The target was the bacterial sulfur carrier protein ThiS: MQLTVNGQMQLCNDDTTLLEYLQGNGVDVKAVVVELNRIVVKADDFGTTVLTDGNVLEILQFVGGG

The starting nanobody, numbered sequentially along its chain, was: QVQLVESGGGLVQAGGSLTLSCVASGRTFDVKAMGWFRQAPGKEREFVAAILVRYDFTNYADSVKGRFTISRDDAKNTVYLQMNSLKPEETAVYYCAAITSPEVSKDAGEWDYWGQGTQVTVSS

The predicted pose of the binder on its target:
Amino acid sequence: MQLTVNGQMQLCNDDTTLLEYLQGNGVDVKAVVVELNRIVVKADDFGTTVLTDGNVLEILQFVGGG
Amino acid sequence: QVQLVESGGGLVQAGGSLTLSCVASGRTFDVKAMGWFRQAPGKEREFVAAILVRYDFTNYADSVKGRFTISRDDAKNTVYLQMNSLKPEETAVYYCAAITSPEVSKDAGEWDYWGQGTQVTVSS
């Protein structure tokens, strides 16, 4: 399936949860704000949120300089 | 087109406190975070603190944790930096900045909009 993540197209396996996606991409799930189709997903819901084709993710986090 | 205007800088004795303010105006819809950097004479601009727009989610440089607090009034598009227990080595020009990337970097070169700077001088 196809996602848009932070404005860039990504390919992802079917039946992937938001938690699996974030962890598979090395995102610290305790230090992030995630919007799915412009709606915030609570951290407690990451594991039960199944991604679907055409979903738009905005992953907001602080990244280290340097 | 985002304009940032800082205020609140000045002279303070070591151990003292100051509050900086930064008002954002213009096309602020795409701004993901606002924050503060500082530049001491002869040094590069360094990260101090940042806060996500519309979320109470903050990050601080290690050197200021526990002494500085960043906050935001979303209705006023204003970010505040409360600086307590100031040290002489914190004398610098403090810059308000805004970033449109969801990956909010501590690297000054990644930030999109800057204020004019406000001088903070901490005397011993």
């Amino acid at each position: 399936m196809q996602l848009t993540v932070n404005g860039q197209m990504q390919l992802c396996n079917d039946d992937t949860t938001l938690l699996e996606y974030l962890q598979g991409n090395g995102v610290d799930v305790k230090a992030v704000v995630v919007e799915l189709n412009r709606i915030v997903v609570k951290a407690d819901d990451f594991g039960t949120t199944v991604l679907t084709d055409g979903n738009v993710l905005e992953i907001l986090q602080f990244v280290g300089g340097g | 087109q985002v304009q940032l205007v800082e205020s609140g800088g000045g002279l303070v004795q070591a151990g003292g406190s100051l509050t900086l303010s930064c008002v954002a105006s213009g096309r602020t819809f795409d701004v993901k975070a606002m924050g503060w950097f500082r530049q001491a004479p002869g040094k590069e601009r360094e990260f101090v603190a940042a806060i996500l727009v519309r979320y109470d989610f903050t990050n601080y440089a290690d050197s200021v944790k526990g002494r500085f607090t960043i906050s935001r009034d979303d209705a006023k598009n204003t970010v505040y930096l409360q600086m307590n227990s100031l040290k002489p080595e914190e004398t610098a020009v403090y810059y308000c900045a805004a970033i449109t990337s969801p990956e909010v970097s501590k690297d000054a070169g990644e930030w999109d909009y800057w204020g004019q700077g406000t001088q903070v001088t901490v005397s011993s």

All structures and outcomes described here came from computation, and none from measurement.

## Mutant 1: position 102

Changing Pro102 to Thr in the nanobody's CDR3 loop was predicted to weaken binding. Proline had rested against Asn6, Glu58 and Leu60 of ThiS. Threonine kept the backbone hydrogen bond to target Gln61 and added a bond to Asn6, but lost Glu58 and Leu60, while binder Ala50 lost touch with target Phe62. The new polar bond apparently could not replace the fit or rigidity of the ring. The starting design remained the baseline.

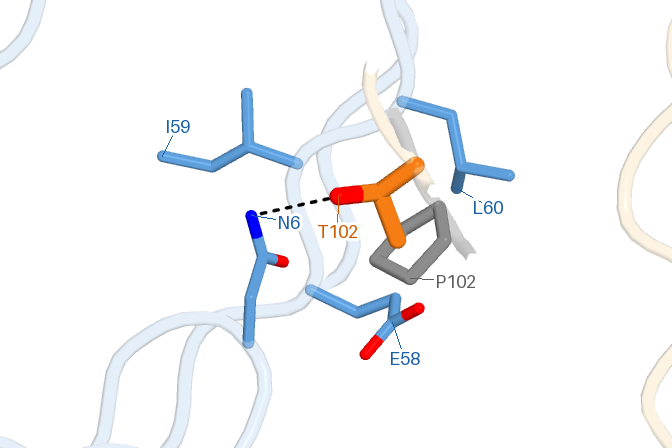
Pro102 to Thr is shown with the old side chain gray, the new one orange, and target Asn6, Glu58, Ile59 and Leu60 blue. Each close-up shows one of several predicted models, with close polar atoms joined by dashes; only those that persist from model to model count as bonds in the text.

## Mutant 2: position 52

With Leu52 changed to Arg in CDR2, computed binding went down sharply. Leucine had lain against target Val33 and Phe62, a nonpolar patch that probably suited a long, charged side chain poorly. The mutant could not be placed reliably on ThiS and was discarded.

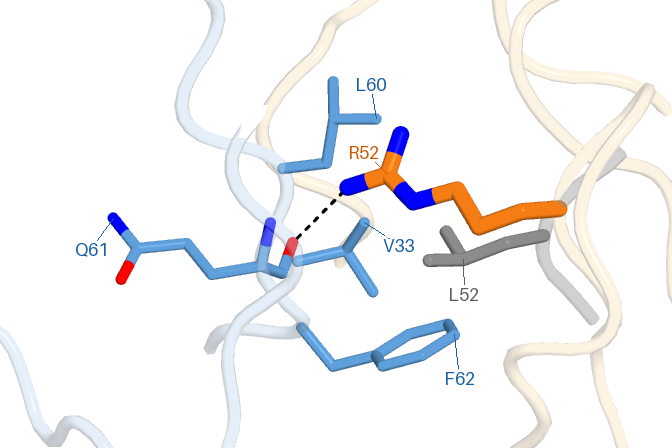
Leu52 to Arg is shown with target Val33, Leu60, Gln61 and Phe62.

## Mutant 3: position 58

The nanobody with Thr58 changed to Trp in CDR2 was predicted to bind more tightly and became the baseline. Both side chains only grazed target Phe62, so the contacts did not explain the gain.

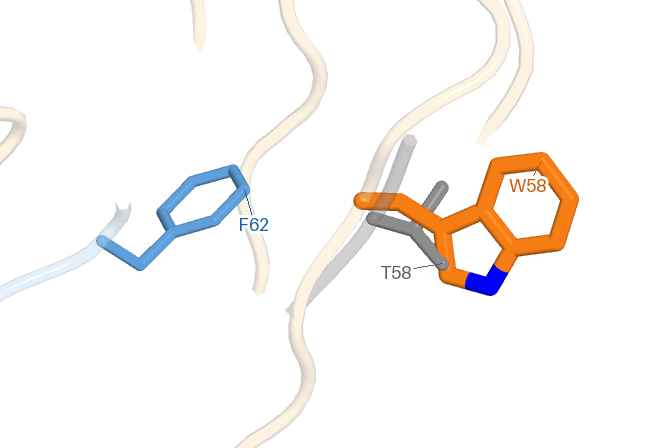
Thr58 to Trp is shown with target Phe62.

## Mutant 4: position 59

Changing Asn59 to Asp in CDR2 left computed binding about the same. The two residues are similar in shape and both leaned on target Phe62, suggesting that this contact tolerated a negative charge. The baseline kept asparagine.

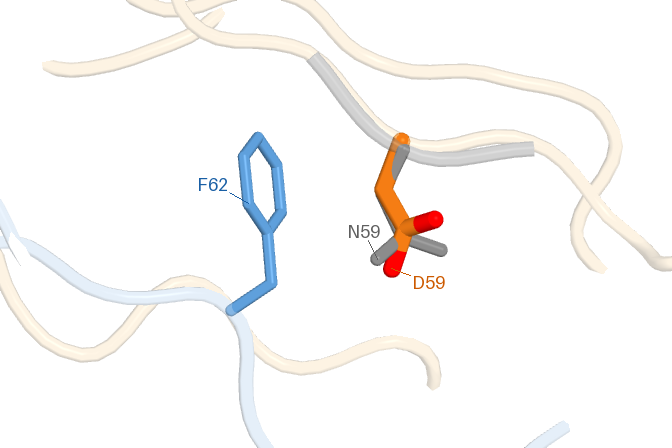
Asn59 to Asp appears beside target Phe62.

## Mutant 5: positions 57, 102 and 105

Together, Phe57 to Lys, Pro102 to Met and Ser105 to Asp were predicted to weaken binding greatly. In CDR2, phenylalanine had covered target Ala31, Val32, Val33 and Phe62, a hydrophobic surface that lysine scarcely reached. In CDR3, methionine preserved proline's contacts, and aspartate met target Val63 more fully than serine had. Binder Tyr55 also traded target Val40 for Leu60, and binder Ala50 parted from target Phe62.

Lost nonpolar contact at position 57 was a plausible cause, although that change was not tested alone. None of the three was kept.

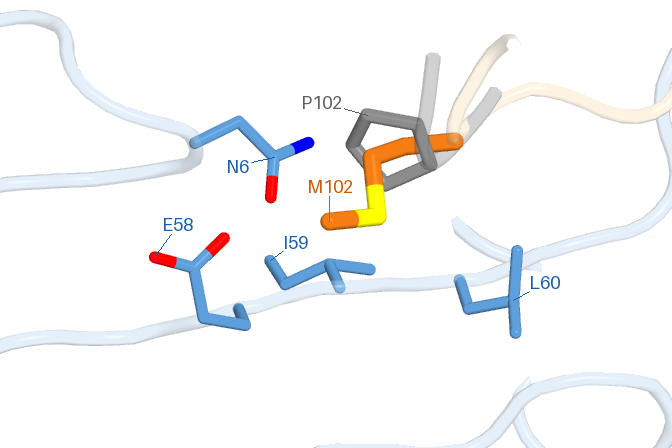
Pro102 to Met is drawn with target Asn6, Glu58, Ile59 and Leu60.

## Mutant 6: positions 57, 105 and 106

Combining Phe57 to Gly, Ser105 to Val and Lys106 to Ser sent computed binding far down, and the baseline stood. No dependable model of the complex emerged. Glycine removed the side chain that had covered target Ala31 to Val33 and Phe62, and may have loosened CDR2. The CDR3 changes could also have contributed: Ser105 had only brushed target Val63, but Lys106 had formed a backbone hydrogen bond with it and touched the adjacent Gly64.

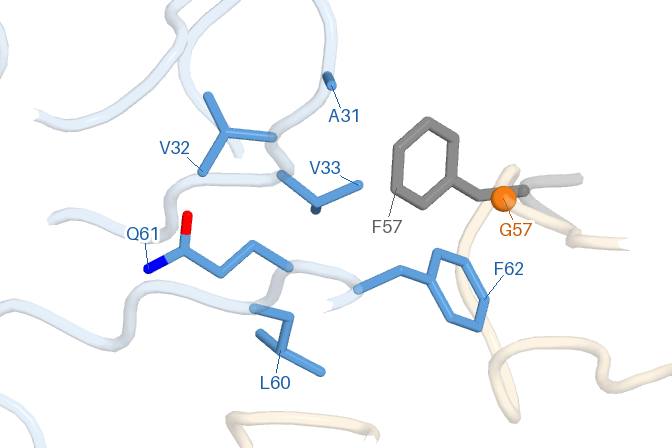
Phe57 to Gly is shown with target Ala31 to Val33 and Leu60 to Phe62.

## Mutant 7: position 55

Changing Tyr55 to Phe in CDR2 made little difference to predicted binding and was not retained. Removing the hydroxyl eliminated a hydrogen bond to target Glu35, while the ring still lay against target Val33, Glu35 and Val40. That bond seemed to contribute little, as often happens when water can satisfy the same polar groups.

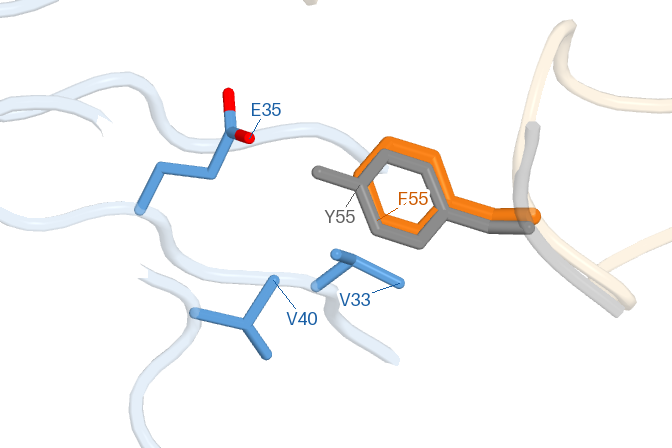
Tyr55 to Phe appears with target Val33, Glu35 and Val40.

## Mutant 8: position 99

The mutant carrying Ile99 to Glu in CDR3 was predicted to bind more weakly and was dropped. Neither residue touched ThiS consistently, so the contacts offered no explanation. A charge here may have disturbed the nanobody's own loop structure.

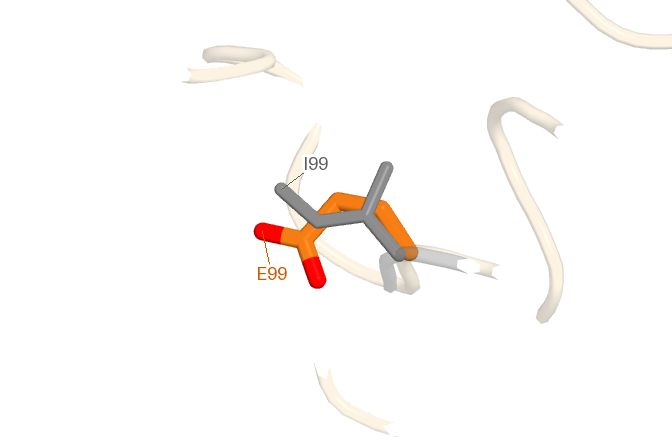
Ile99 to Glu is shown with no target residue near enough to draw.

## Mutant 9: positions 52, 59 and 102

Leu52 to Ala, Asn59 to Tyr and Pro102 to Ile were jointly predicted to weaken binding severely, leaving the baseline in place. Leucine had contacted target Val33, Leu60 and Phe62, asparagine had met the same Phe62, and proline had touched target Asn6 and Leu60. Reshaping several neighbours of one target strand may have spoiled the fit, but the modelled complex was too uncertain to show how, and no single change could be blamed.

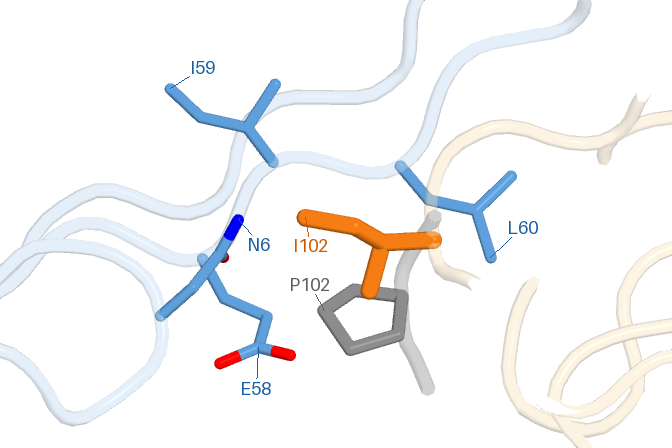
Pro102 to Ile is drawn with target Asn6, Glu58, Ile59 and Leu60.

## Mutant 10: positions 55, 103 and 104

With Tyr55 to Leu, Glu103 to Arg and Val104 to Ile, computed binding fell steeply. Leucine retained target Val33 but lost the ring's contacts with Glu35 and Val40, and binder Phe57 lost target Val32. Arginine added a hydrogen bond to target Gln61, while isoleucine added contact with that residue and preserved the backbone pairing.

The extra CDR3 contacts thus did not ensure a better result. The missing ring may have mattered, though its effect could not be separated from the added charge and bulk. The mutant was set aside.

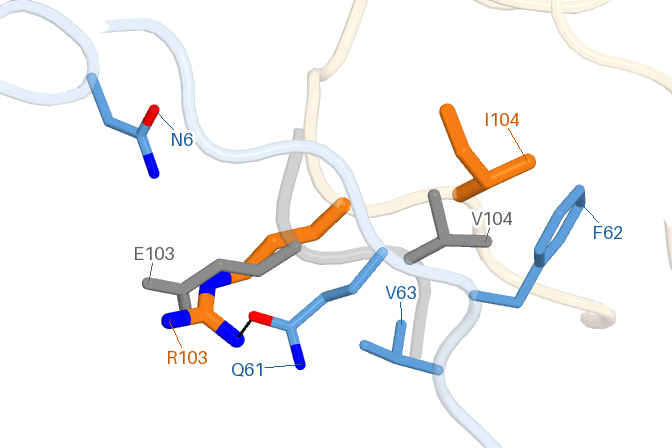
Val104 to Ile and Glu103 to Arg are shown with target Asn6, Gln61, Phe62 and Val63.

## Mutant 11: positions 52, 103 and 106

A mutant combining Leu52 to Ala, Glu103 to Asp and Lys106 to Asn was predicted to bind about as tightly as the baseline, which it did not replace. Alanine touched only target Leu60, giving up Val33 and Phe62. Aspartate gained a hydrogen bond to target Gln61, and asparagine gained one to the backbone of target Gly65. Target Leu60 exchanged binder Lys32 and Pro102 for Tyr55, Phe57 and Val104, while binder Ala50 lost target Phe62.

These gains and losses may have balanced. A small residue at position 52 was tolerated, at least in this combination.

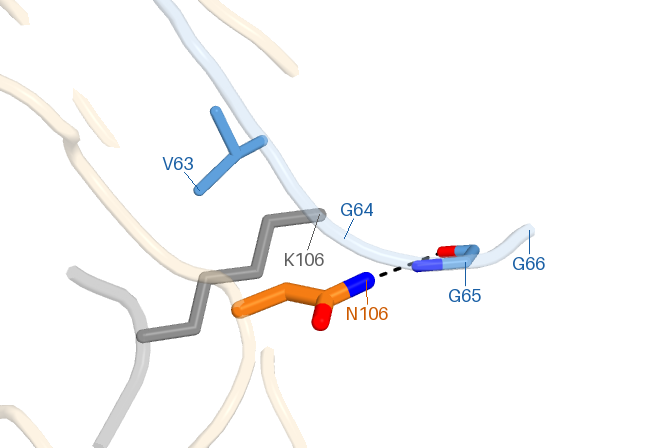
Lys106 to Asn appears with target Val63, Gly64, Gly65 and Gly66.

## Mutant 12: position 57

Changing Phe57 to Leu was predicted to strengthen binding, and Leu57 joined Trp58 in the baseline. Leucine maintained contact with target Ala31, Val32 and Phe62 but no longer reached Val33. The patch evidently did not require an aromatic partner. A smaller hydrophobic side chain may have fitted more comfortably, although the contacts alone did not establish why.

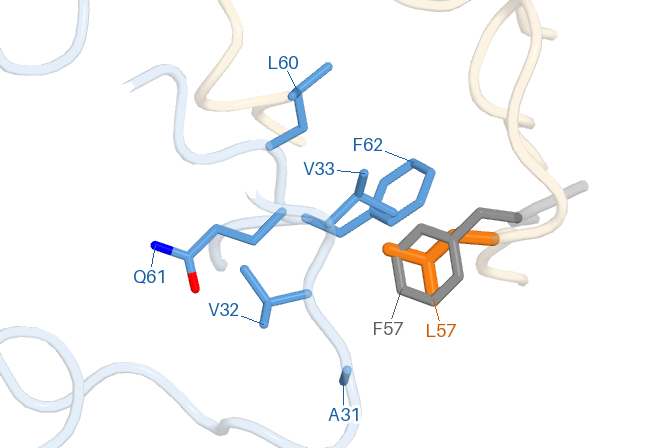
Phe57 to Leu is shown with target Ala31 to Val33 and Leu60 to Phe62.

## Mutant 13: position 55

Tyr55 to Phe, repeated on the new baseline, again left predicted binding essentially unchanged. This time the ring lost target Glu35 altogether but still met Val33 and Val40, supporting the inference that the polar contact was dispensable. Tyrosine stayed.

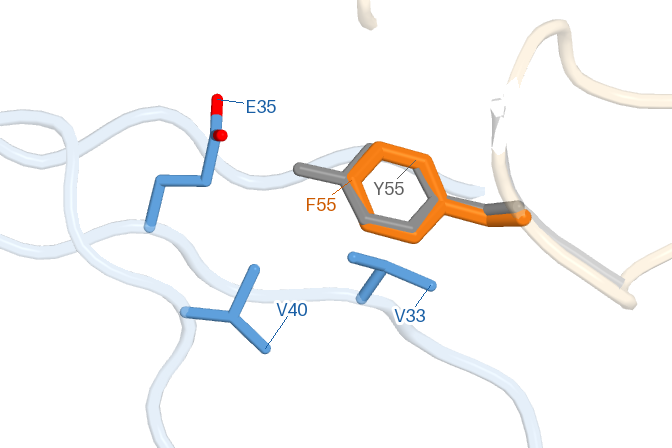
Tyr55 to Phe is drawn with target Val33, Glu35 and Val40.

## Mutant 14: positions 55, 59 and 103

When Tyr55 to Phe was combined with Asn59 to Asp and Glu103 to Thr, computed binding held steady. The hydrogen bond to target Glu35 disappeared, but the ring kept its neighbours, aspartate still touched target Phe62, and threonine still touched target Val63. Preserved packing probably accounted for the tolerance. The baseline was unaltered.

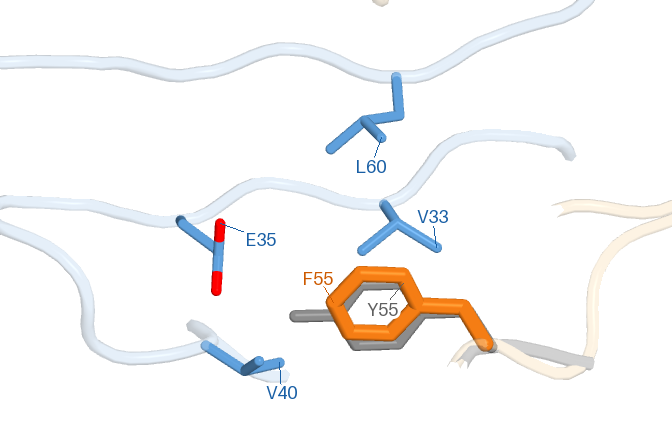
Tyr55 to Phe appears with target Val33, Glu35, Val40 and Leu60.

## Mutant 15: position 52

With Leu52 changed to Trp, the nanobody was predicted to bind far more weakly, and leucine was retained. No trustworthy binding geometry was found. Since arginine had also fared badly, whereas alanine had been tolerated in one combination, the space beside target Val33, Leu60 and Phe62 seemed too small for a large side chain, even a hydrophobic one.

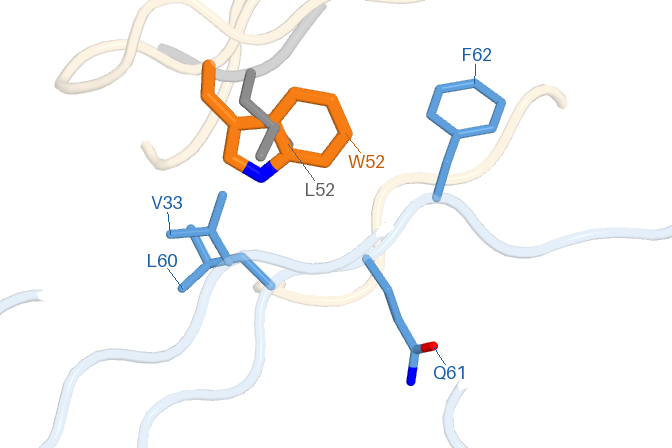
Leu52 to Trp is shown with target Val33, Leu60, Gln61 and Phe62.

## Mutant 16: positions 53, 103 and 107

Val53 to Thr, Glu103 to Thr and Asp107 to Thr together raised computed binding, and all were carried forward. Binder Thr103 stayed against target Val63 and gained a hydrogen bond to Asn6, while binder Tyr55 picked up target Leu60. Position 53 in CDR2 had no persistent target contact before or after, and position 107 in CDR3 lost a glancing one with target Gly65.

The new bond may have helped, but Thr103 had also appeared in a neutral combination, so the gain could be assigned only to the set.

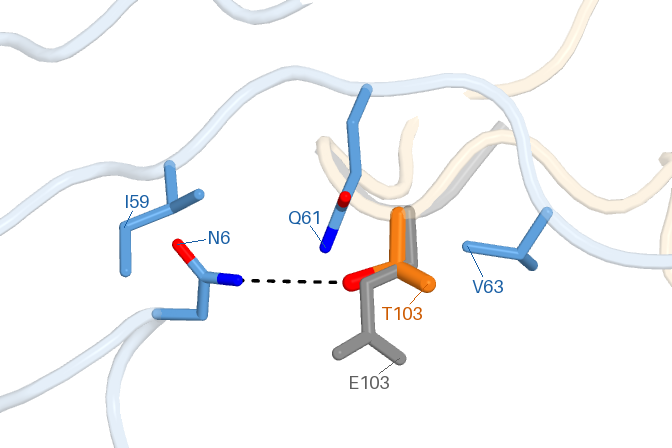
Glu103 to Thr is drawn with target Asn6, Ile59, Gln61 and Val63.

## What the predictions favored

The best design carried Val53 to Thr, Phe57 to Leu, Thr58 to Trp, Glu103 to Thr and Asp107 to Thr. It was predicted to bind far more tightly than the starting nanobody, through a confidently modelled interface.

Its sequence was: QVQLVESGGGLVQAGGSLTLSCVASGRTFDVKAMGWFRQAPGKEREFVAAILTRYDLWNYADSVKGRFTISRDDAKNTVYLQMNSLKPEETAVYYCAAITSPTVSKTAGEWDYWGQGTQVTVSS

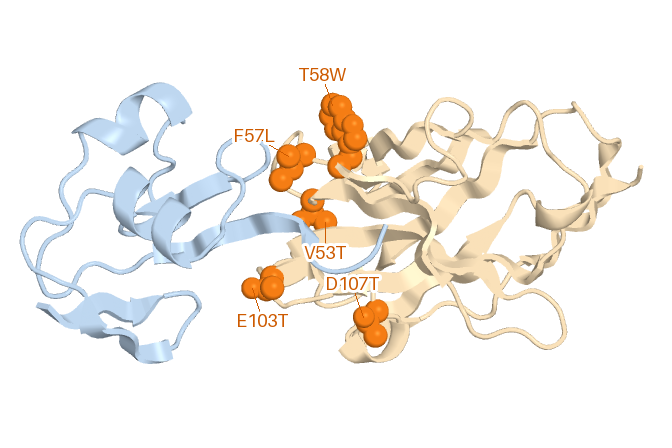
The final complex is shown with ThiS pale blue, the nanobody pale orange, and side chains that differ from the start as orange spheres.

The predictions favored a binder that paired its backbone with a ThiS strand and covered the nonpolar surface alongside. In CDR3, Pro102, Val104 and Lys106 supplied backbone hydrogen bonds to target Gln61 and Val63. Proline was preferred to threonine at 102, while 103 accommodated glutamate, aspartate or threonine. In CDR1, Lys32 formed a salt bridge with target Glu58, though its importance was never tested.

In CDR2, Ala50, Leu52, Leu57 and Asn59 gathered around target Phe62. The models favored medium-sized hydrophobic side chains at binder positions 52 and 57, accepted asparagine or aspartate at 59, and took either tyrosine or phenylalanine at 55 against target Val33 and Val40. They also preferred tryptophan at binder position 58, for reasons the contacts did not reveal. They disfavored bulky residues at 52, glutamate at 99 and, on the evidence of combined changes only, lysine or glycine at 57 and loss of the ring at 55.